# Mutations in an antibody Fv directed at a sigma-70 region 2 domain protein

A lysine, offering a charged tip, an aliphatic stem and an accessible backbone, was the most distinctive residue of this helical site. The target was an RNA polymerase sigma-70 region 2 domain-containing protein from Eubacteriales, and the binder was an antibody Fv. All structures and binding effects described here were predicted by computation, and none was measured experimentally.

Target sequence: MTELELVNKAKDGDKEALIQLVMARQHEYYRLAYVYLKQKEDSLDALQDMIIILYKNIQSLKNDEAFFSWSKTILVNCCRQTLKKRNKMVYLSDIEEQDYNEDRNSFGDG

Starting Fv: VH: QVQLVQSGAEVKKPGSSVKVSCKASGGSIFSVLLAVSWVRQAPGQGLEWMGGILPIYGVANYAQKFQGRVTITADESTSTAYMELSSLRSEDTAVYYCARSRLLSGMDVWGQGTTVTVSS VL: DIQMTQSPSSVSTSVGDRVTITCRASQDIFNLLAWYQQKPGKAPKLLIYDASKLQSGVPSRFSGSGSGTDFTLTISTLQPEDFATYYCQQYYGWKLTFGGGTKVDIK

The two are predicted to dock like this:
Amino acid sequence: MTELELVNKAKDGDKEALIQLVMARQHEYYRLAYVYLKQKEDSLDALQDMIIILYKNIQSLKNDEAFFSWSKTILVNCCRQTLKKRNKMVYLSDIEEQDYNEDRNSFGDG
Amino acid sequence: QVQLVQSGAEVKKPGSSVKVSCKASGGSIFSVLLAVSWVRQAPGQGLEWMGGILPIYGVANYAQKFQGRVTITADESTSTAYMELSSLRSEDTAVYYCARSRLLSGMDVWGQGTTVTVSS
Amino acid sequence: DIQMTQSPSSVSTSVGDRVTITCRASQDIFNLLAWYQQKPGKAPKLLIYDASKLQSGVPSRFSGSGSGTDFTLTISTLQPEDFATYYCQQYYGWKLTFGGGTKVDIK
């Protein structure tokens, strides 16, 4: 079965066809996510998130031949969301440490 | 602490089929990005990957050597994966293992193995 | 399909020796390689994943290195329980493949 045939089946709601498309190039997606995230578990989570988004939105794909470039864009967006959450956790952790230390050592933070 | 328990040893005639089961307990094989592989080992030989499945999706993939003779399935209600090998030959005599991995990861849980003997 | 060429096919060695086993992929597989240990009559046991990461419960005398096409498993100080057959395995492609194995025997 060709990639275009699988894209057509996936657009018709065939979840197995979508998974076959993604898994045929699993290394490309993994390496791309790893460039952004540098951690295997986060990279696999981004891949999982991409699959969910693809399943929900593949019907909107106008050019079937663009499936892989489109899916990689979605993956990059998933990676950026992960980085954003990672920065918020670091920021909140820094604020909690700072607030704790300021409460013990200062009068300004309440 | 997921465990994989395989069905018992089988003796088969050439031309027949065998279906080996692999039951998961203490954890699931139906989580996203979990895979179950089937790996065989003929006497005195190395490990040979036959194929695998992503059980939550029901999507299987096969080594070219076994394409057309092997079918890998999974049943969520029983937490069991299956491998069926058809048109058996004497060279199919081997120990058959199931193994679990996360996608793009090593096989960290193995079944105990199932000996299949094909003899006339 | 991605071929994994493992060498040597066997090695005779003594307790306390350093053992080095190599594995070469027919194409770049990044770091997506595992090493397994198998003893007679037993299922394989995962030792190393992602080329260099030690699986939980595996002694630190085992180490892995490499990326791309060339990978190495090292046993720094061989113990009596380390006499076994070792396999590399790639999971870069959707079709997985093992190396041919390296039997580590007592000299």
């Amino acid at each position: 079965m060709t990639e275009l045939e699988l894209v057509n089946k996936a657009k018709d709601g065939d979840k197995e066809a979508l998974i076959q498309l993604v898994m045929a190039r699993q290394h490309e997606y993994y390496r791309l996510a790893y460039v952004y995230l540098k951690q295997k578990e986060d990279s696999l989570d981004a891949l999982q998130d991409m699959i969910i988004i693809l399943y929900k939105n593949i019907q909107s794909l106008k050019n079937d031949e663009a499936f892989f470039s489109w899916s990689k864009t979605i993956l990059v967006n998933c990676c950026r969301q992960t980085l954003k959450k990672r920065n918020k956790m670091v920021y909140l952790s820094d604020i909690e440490e700072q607030d704790y230390n300021e409460d013990r050592n200062s009068f300004g933070d309440g | 602490q997921v465990q994989l328990v395989q069905s018992g040893a089988e003796v088969k005639k050439p031309g027949s089929s065998v279906k080996v089961s692999c039951k998961a307990s203490g954890g699931s094989i139906f989580s996203v990005l979990l895979a179950v592989s089937w790996v065989r080992q003929a006497p005195g030989q190395g490990l040979e990957w036959m194929g695998g499945i992503l059980p939550i999706y029901g999507v299987a993939n096969y080594a070219q050597k076994f394409q057309g003779r092997v079918t890998i399935t999974a049943d969520e209600s029983t937490s069991t994966a299956y491998m069926e090998l058809s048109s058996l030959r004497s060279e199919d005599t081997a120990v058959y293992y199931c193994a679990r991995s996360r996608l793009l990861s090593g096989m960290d849980v193995w079944g105990q193995g199932t000996t299949v003997t094909v003899s006339s | 399909d991605i071929q994994m060429t493992q060498s040597p096919s066997s090695v005779s060695t003594s307790v306390g020796d350093r053992v080095t086993i190599t594995c070469r992929a027919s194409q770049d597989i990044f770091n997506l390689l595992a090493w397994y240990q198998q003893k007679p009559g037993k299922a394989p046991k995962l030792l190393i994943y992602d080329a260099s990461k030690l699986q939980s419960g595996v002694p630190s005398r085992f180490s892995g290195s490499g990326s791309g096409t060339d990978f190495t498993l090292t046993i720094s100080t061989l113990q009596p329980e380390d006499f076994a057959t070792y396999y590399c395995q790639q999971y870069y492609g959707w079709k997985l493949t093992f190396g041919g194995g390296t039997k580590v025997d007592i000299k």

Residues were numbered sequentially along each chain, without an antibody numbering scheme. In the starting design, which served as the first lead, that lysine, target Lys40, formed a salt bridge with light-chain Asp50. Heavy-chain CDR-H2 lay against target Glu16, Ile19 and Met23, while CDR-H3 reached from Met23 to Tyr30, Glu41 and Leu44.

## Light-chain W94M

Predicted binding deteriorated after light-chain W94M, and the starting design was retained. In CDR-L3, Trp94 had rested against target Gln20 and Met23. The mutant could not be placed reliably, so its contacts were unknown, but a flexible methionine may have been a poor substitute for the broad indole ring.

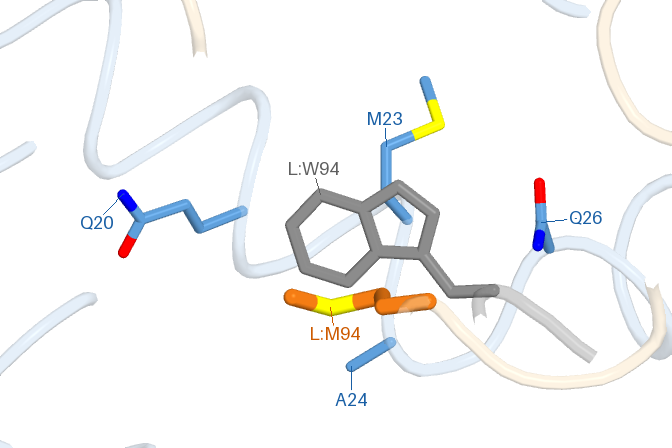
Light-chain W94M near target Gln20, Met23, Ala24 and Gln26, with the old side chain in gray, the new one in orange and target residues in blue. Only one of the repeated predictions is pictured each time, with dashes for its possible hydrogen bonds; some don't hold up in repeat predictions, and the text doesn't count them.

## Heavy-chain V59A

With heavy-chain V59A, modelled binding appeared greatly enhanced, and this mutant became the current lead. Val59 in CDR-H2 had contacted target Glu16 and Ile19, whereas alanine kept only Ile19. Target Gln20 gained hydrogen bonds with light-chain Trp94 and, through a backbone contact, heavy-chain Ala60. The smaller side chain may have let the neighbouring loops settle against this helix.

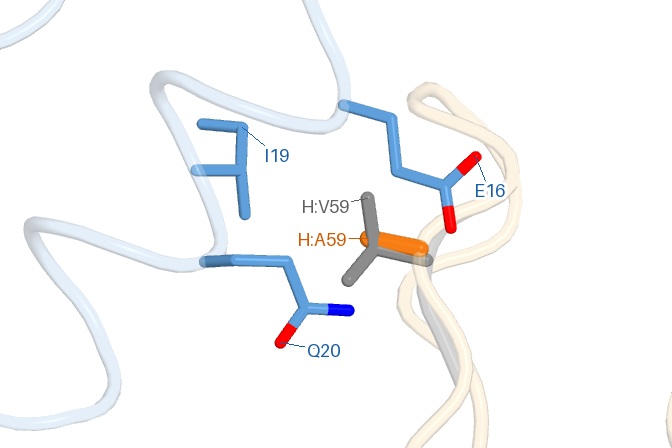
Heavy-chain V59A with target Glu16, Ile19 and Gln20.

## Heavy-chain S31G, A35I and I56F

Compared with the current lead, the mutant carrying heavy-chain S31G, A35I and I56F showed a gain in predicted affinity, and all three mutations were carried forward. In CDR-H2, Phe56 formed a backbone hydrogen bond with target Lys15, where isoleucine had made no stable contact. In CDR-H1, Ile35 grazed target Met23 and position 31 remained unengaged. Heavy-chain Ala59 lost its contact with target Ile19, and hydrogen bonds from heavy-chain Ser105 to target Lys40 and light-chain Tyr92 to target Arg31 disappeared. The gain could not be assigned to any one mutation.

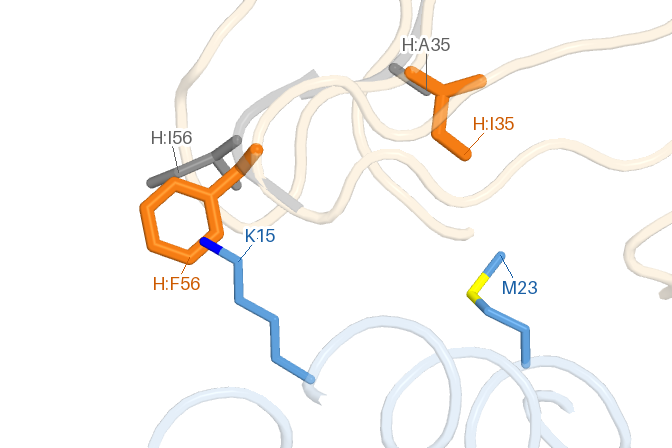
Heavy-chain I56F and A35I with target Lys15 and Met23.

## Heavy-chain F56I and Y57F, light-chain W94Y

Computed binding deteriorated sharply after heavy-chain F56I and Y57F with light-chain W94Y, and the mutant was discarded. Restoring Ile56 removed the backbone hydrogen bond with target Lys15. Phe57 kept target Ile19 but exchanged Lys15 for Ile51, while Tyr94 still covered target Met23. A looser hold on Lys15 or the smaller ring at position 94 could have contributed.

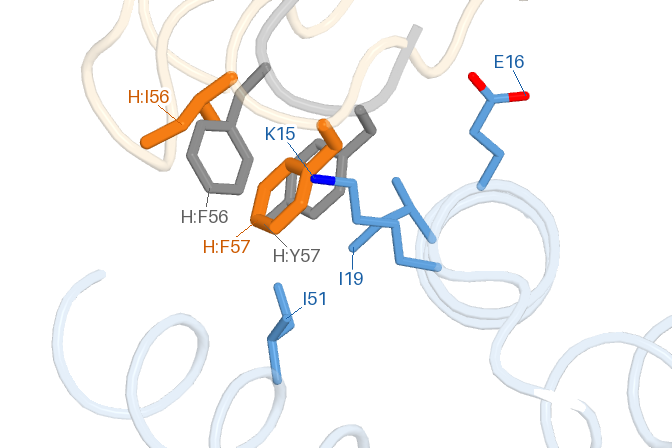
Heavy-chain Y57F and F56I with target Lys15, Glu16, Ile19 and Ile51.

## Heavy-chain Y57F and L104R, light-chain D50S

In the presence of heavy-chain Y57F and L104R and light-chain D50S, predicted binding appeared diminished, so the current lead stood. Ser50 in CDR-L2 lost the salt bridge to target Lys40, and the Fv shifted. Arg104 in CDR-H3 kept the leucine's contacts with target Tyr30, Lys40 and Leu44, trading Gln26 for a hydrogen bond to His27. Phe57 again exchanged target Lys15 for Ile51. The missing charge pair was a plausible cause, although it was not isolated.

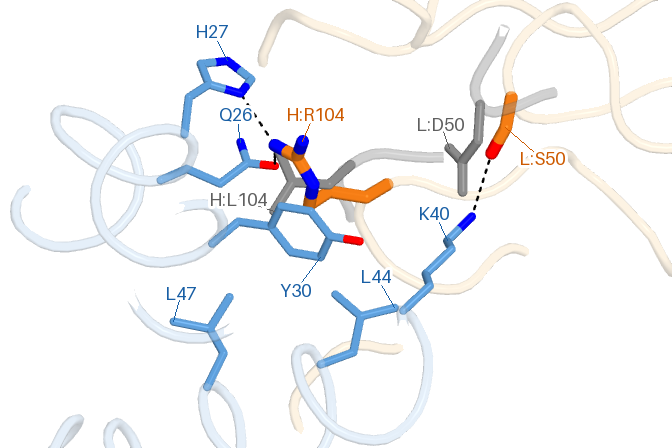
Heavy-chain L104R and light-chain D50S with target Gln26, His27, Tyr30, Lys40 and Leu44.

## Heavy-chain Y57F, R102H and L103V

Relative to the current lead, the mutant with heavy-chain Y57F, R102H and L103V showed a loss of computed affinity and was not kept. In CDR-H3, Arg102 had paired with target Glu41, but the shorter, mostly neutral histidine found no lasting partner. Heavy-chain Leu33 also lost target Leu44. Because Val103 retained target Met23 and Phe57 added Ile51, the broken salt bridge seemed the likeliest explanation.

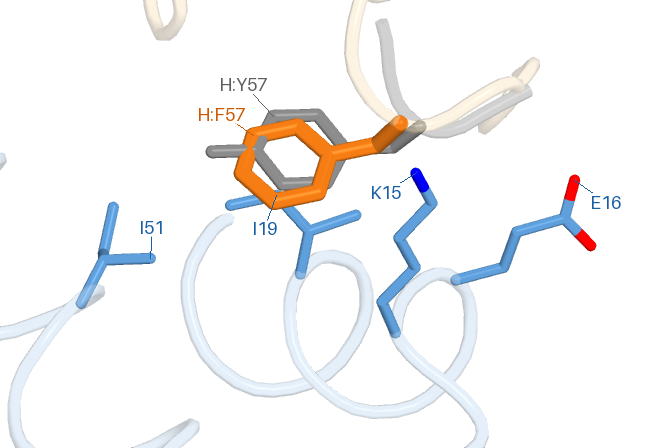
Heavy-chain Y57F with target Lys15, Glu16, Ile19 and Ile51.

## Heavy-chain S101G

Predicted binding remained comparable after heavy-chain S101G, which was not adopted. Neither serine nor glycine made persistent contact with the target from this CDR-H3 position, suggesting that the hydroxyl contributed little.

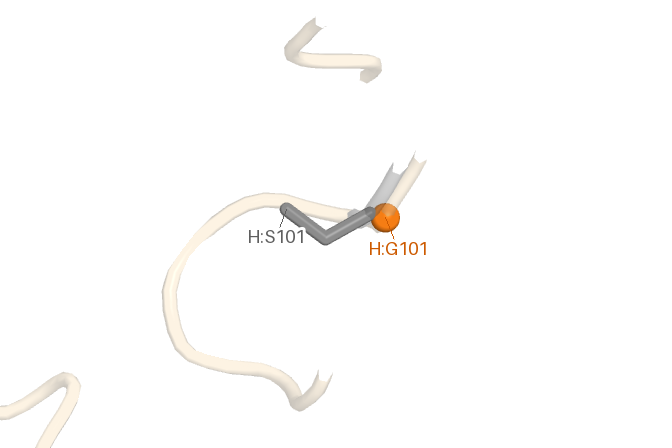
Heavy-chain S101G, with no target residue near enough to draw.

## Light-chain K95L

With light-chain K95L, modelled binding appeared essentially unaffected, and lysine was retained. Although adjacent to Trp94 in CDR-L3, neither side chain engaged the target steadily, which probably explained why removing the charge mattered little.

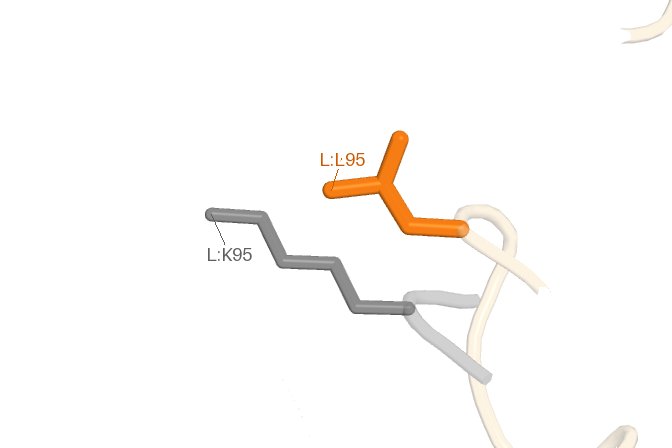
Light-chain K95L, with no target residue within drawing range.

## Heavy-chain I35W and S105Y, light-chain D50K

Against the current lead, the mutant carrying heavy-chain I35W and S105Y and light-chain D50K showed a large loss of predicted affinity and was set aside. Ile35 had only brushed target Met23, and Ser105 target Lys40 and Leu44, while Asp50 had paired with Lys40. No dependable structure of the new complex emerged. Crowding by the aromatic rings and repulsion between the lysines were both possible.

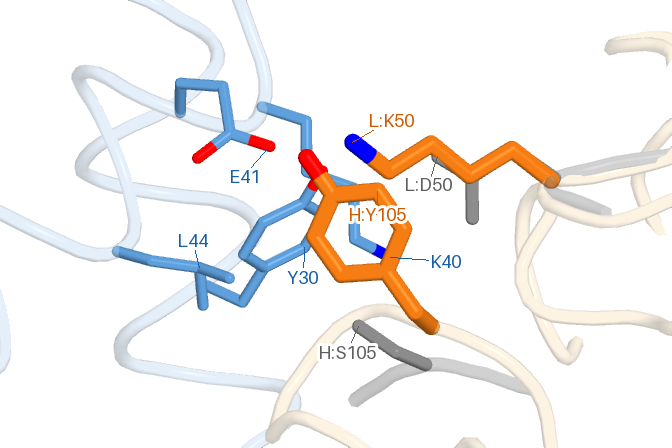
Heavy-chain S105Y and light-chain D50K, overlaid on the earlier design's pose, with target Tyr30, Lys40, Glu41 and Leu44.

## Light-chain D50E

Computed binding deteriorated markedly after light-chain D50E alone, so aspartate stayed. Glutamate preserved the negative charge, yet the salt bridge and packing with target Lys40 gave way to a marginal contact. A new hydrogen bond from light-chain Tyr92 to target His27 did not compensate. The extra methylene apparently misplaced the carboxylate, implying that geometry mattered as well as charge.

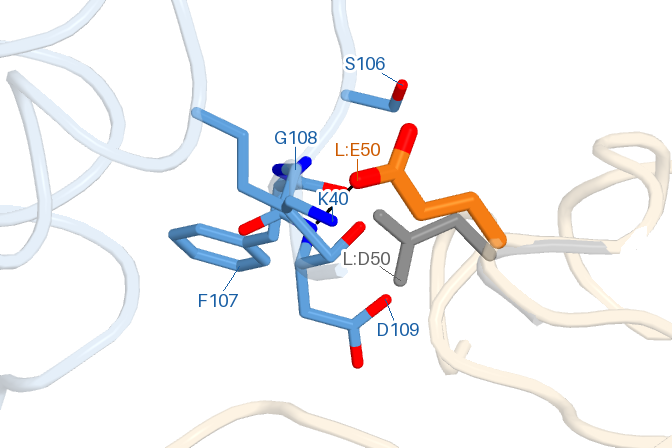
Light-chain D50E, with the earlier binder overlaid on the new pose, beside target Lys40 and Ser106 to Asp109.

## Heavy-chain Y57W, G58P and L103I

In the presence of heavy-chain Y57W, G58P and L103I, predicted binding appeared little changed, and the current lead was kept. Trp57 added target Ile51 to the tyrosine's contacts with Lys15 and Ile19. Pro58, like glycine, skimmed target Glu16, and Ile103 replaced leucine against target Met23. These surfaces seemed to accept hydrophobic side chains of different shapes, although opposing effects could have cancelled.

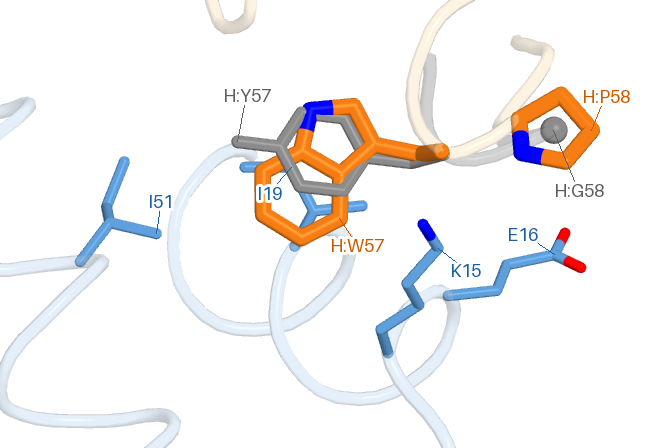
Heavy-chain Y57W and G58P with target Lys15, Glu16, Ile19 and Ile51.

## Light-chain D50W

Compared with the current lead, the light-chain D50W mutant showed a steep loss of modelled affinity and was rejected. Tryptophan still lay against target Lys40 and made a backbone hydrogen bond with it, but could not form the salt bridge. Heavy-chain Leu104 also lost its backbone hydrogen bond with that lysine. Aromatic packing appeared unable to replace a compact carboxylate.

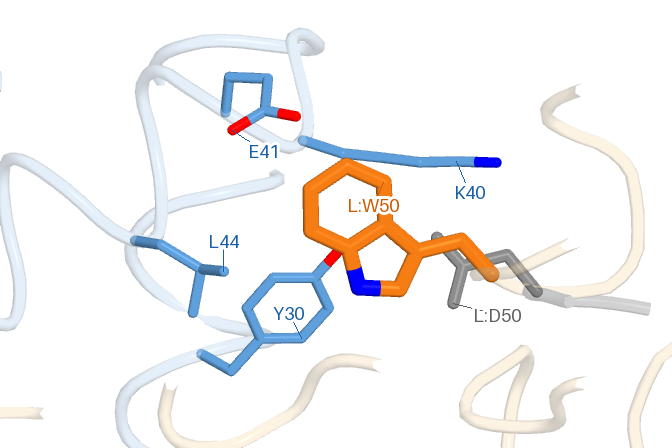
Light-chain D50W with target Tyr30, Lys40, Glu41 and Leu44.

## Heavy-chain L104G

Predicted binding deteriorated severely after heavy-chain L104G, leaving the current lead in place. The backbone hydrogen bond with target Lys40 survived, but packing against target Gln26, Tyr30 and Leu44 vanished and the Fv moved. The leucine side chain had probably anchored CDR-H3 between these residues, and glycine may also have loosened the loop.

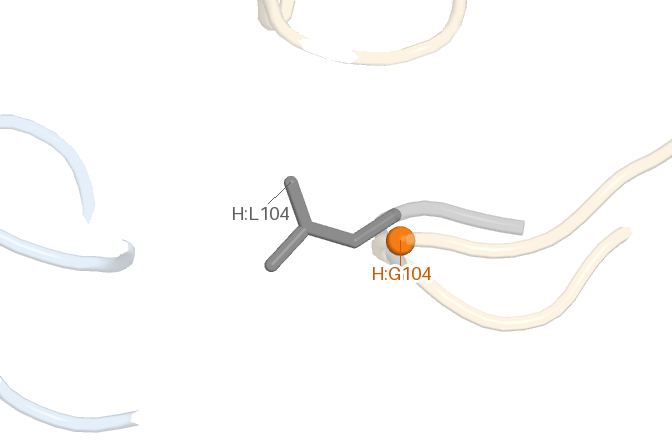
Heavy-chain L104G, with the earlier binder overlaid on the new pose and no target residue near enough to draw.

## Heavy-chain Y57W, G58R and L104H

With heavy-chain Y57W, G58R and L104H, computed binding appeared diminished, and the mutant was dropped. Trp57 extended beyond target Lys15 and Ile19 to Leu18, Ile51 and Tyr55, while position 58 remained at the fringe of target Glu16. His104 kept target Tyr30 and Lys40 and hydrogen-bonded to Gln26, but lost Leu44. A polar ring at position 104 may have cost more than the broader tryptophan contact supplied.

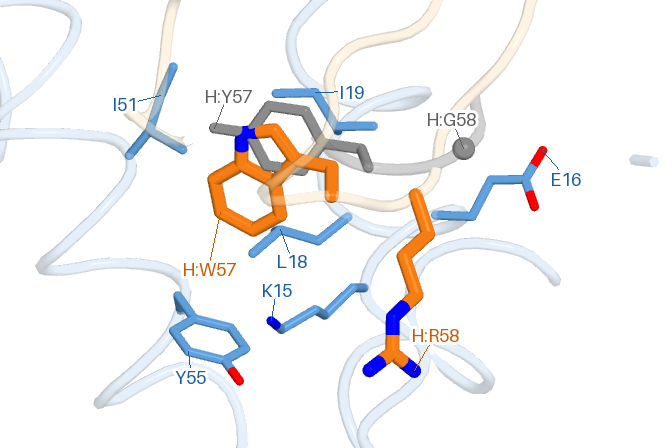
Heavy-chain Y57W and G58R with target Lys15, Glu16, Leu18, Ile19, Ile51 and Tyr55.

## Light-chain F30Y, D50Q and G93Q

Relative to the current lead, the mutant bearing light-chain F30Y, D50Q and G93Q showed a large loss of predicted affinity and was not retained. The Fv shifted, and CDR-L1 position 30 left target Tyr30, Arg31 and Tyr34 for Phe107. Neither glutamine held the target, removing the salt bridge to Lys40 and the backbone hydrogen bond between light-chain Gly93 and target Gln26. Heavy-chain Tyr57 also lost its packing with target Lys15, and heavy-chain Leu104 its hydrogen bond with Lys40. The individual effects could not be separated.

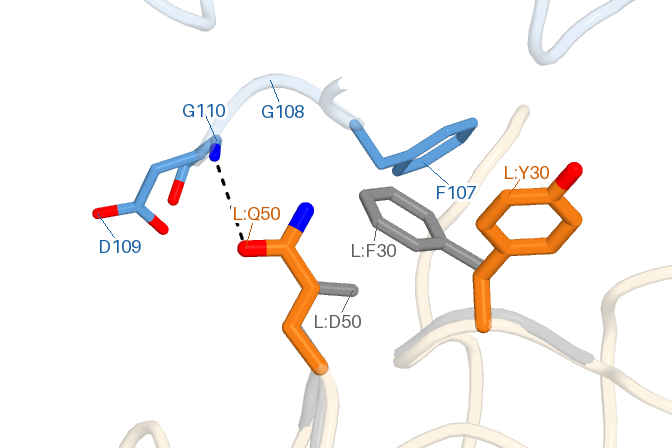
Light-chain F30Y and D50Q, with the earlier binder overlaid on the new pose, beside target Phe107 to Gly110.

## Heavy-chain L54Y and S105D, light-chain F30Y

Modelled binding deteriorated greatly after heavy-chain L54Y and S105D with light-chain F30Y, and the current lead stood. Leu54 had contacted target Met23, Ser105 had grazed target Lys40 and Leu44, and Phe30 had covered target Tyr30, Arg31 and Tyr34. The mutant's placement was too uncertain for contacts to explain the result.

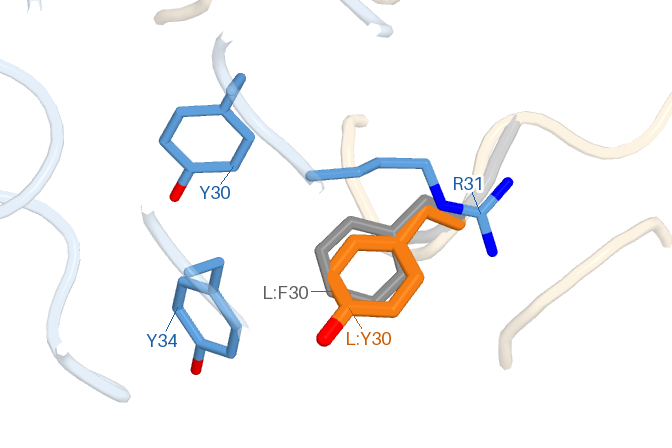
Light-chain F30Y, overlaid on the earlier design's pose, with target Tyr30, Arg31 and Tyr34.

## Heavy-chain Y57F and L104M, light-chain D28S

In the presence of heavy-chain Y57F and L104M and light-chain D28S, predicted binding appeared enhanced, and this mutant became the current lead. Met104 kept target Tyr30 and the backbone hydrogen bond with Lys40, exchanging Gln26 and Leu44 for His27. Phe57 and heavy-chain Val32 both gained target Ile51. Ser28 in CDR-L1 gave up a salt bridge with target Arg31. Better nonpolar fit may have offset that loss, although no mutation was tested alone.

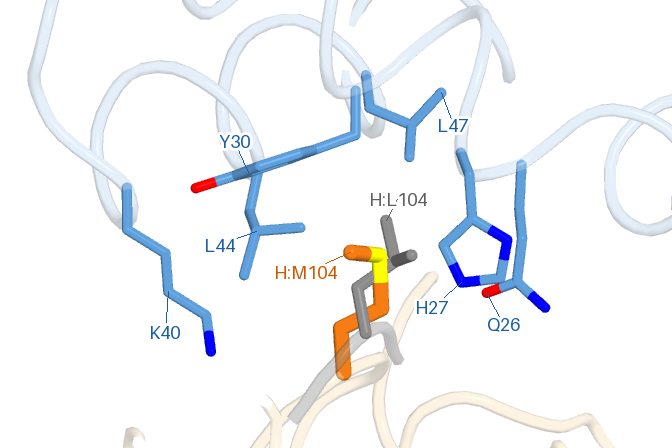
Heavy-chain L104M with target Gln26, His27, Tyr30, Lys40, Leu44 and Leu47.

## The resulting design

This last mutant was the best design overall, with predicted binding far better than at the start and a confidently modelled interface. It carried heavy-chain S31G, A35I, I56F, Y57F, V59A and L104M, together with light-chain D28S.

Final Fv: VH: QVQLVQSGAEVKKPGSSVKVSCKASGGSIFGVLLIVSWVRQAPGQGLEWMGGILPFFGAANYAQKFQGRVTITADESTSTAYMELSSLRSEDTAVYYCARSRLMSGMDVWGQGTTVTVSS VL: DIQMTQSPSSVSTSVGDRVTITCRASQSIFNLLAWYQQKPGKAPKLLIYDASKLQSGVPSRFSGSGSGTDFTLTISTLQPEDFATYYCQQYYGWKLTFGGGTKVDIK

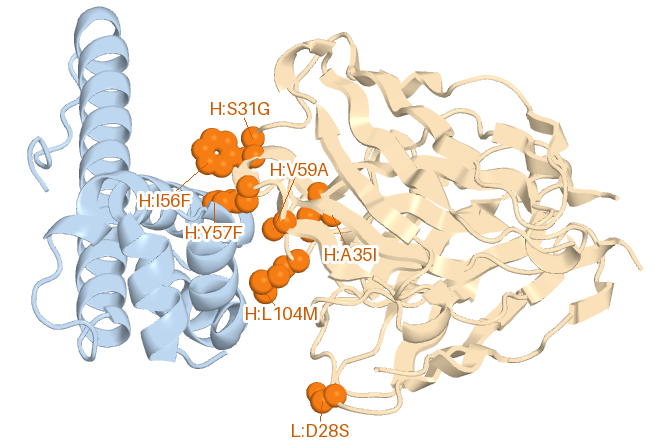
The whole final complex, with the target in pale blue, the binder in pale orange and side chains that differ from the start as orange spheres.

## What the predictions favored

The predictions most consistently favored aspartate at light-chain position 50, paired with target Lys40. Every mutant that replaced it fared worse, even with glutamate. At heavy-chain position 104 they favored leucine or methionine against target Tyr30, and at heavy-chain position 59 the small alanine over valine, the only gain traced to a single mutation.

Evidence from combined mutations supported heavy-chain Phe56 beside target Lys15, an aromatic ring at heavy-chain position 57 over target Ile19 and Ile51, and heavy-chain Arg102, which paired with target Glu41 and Asp45 in the final model. Target Met23 was best covered by light-chain Trp94 and an aliphatic residue at heavy-chain position 103.

The predictions argued against removing the side chain at heavy-chain position 104 or replacing light-chain Trp94 with methionine. Less conclusively, they disfavored polar residues at heavy-chain position 104, large aromatics at heavy-chain positions 35 and 105, and tyrosine at light-chain position 30.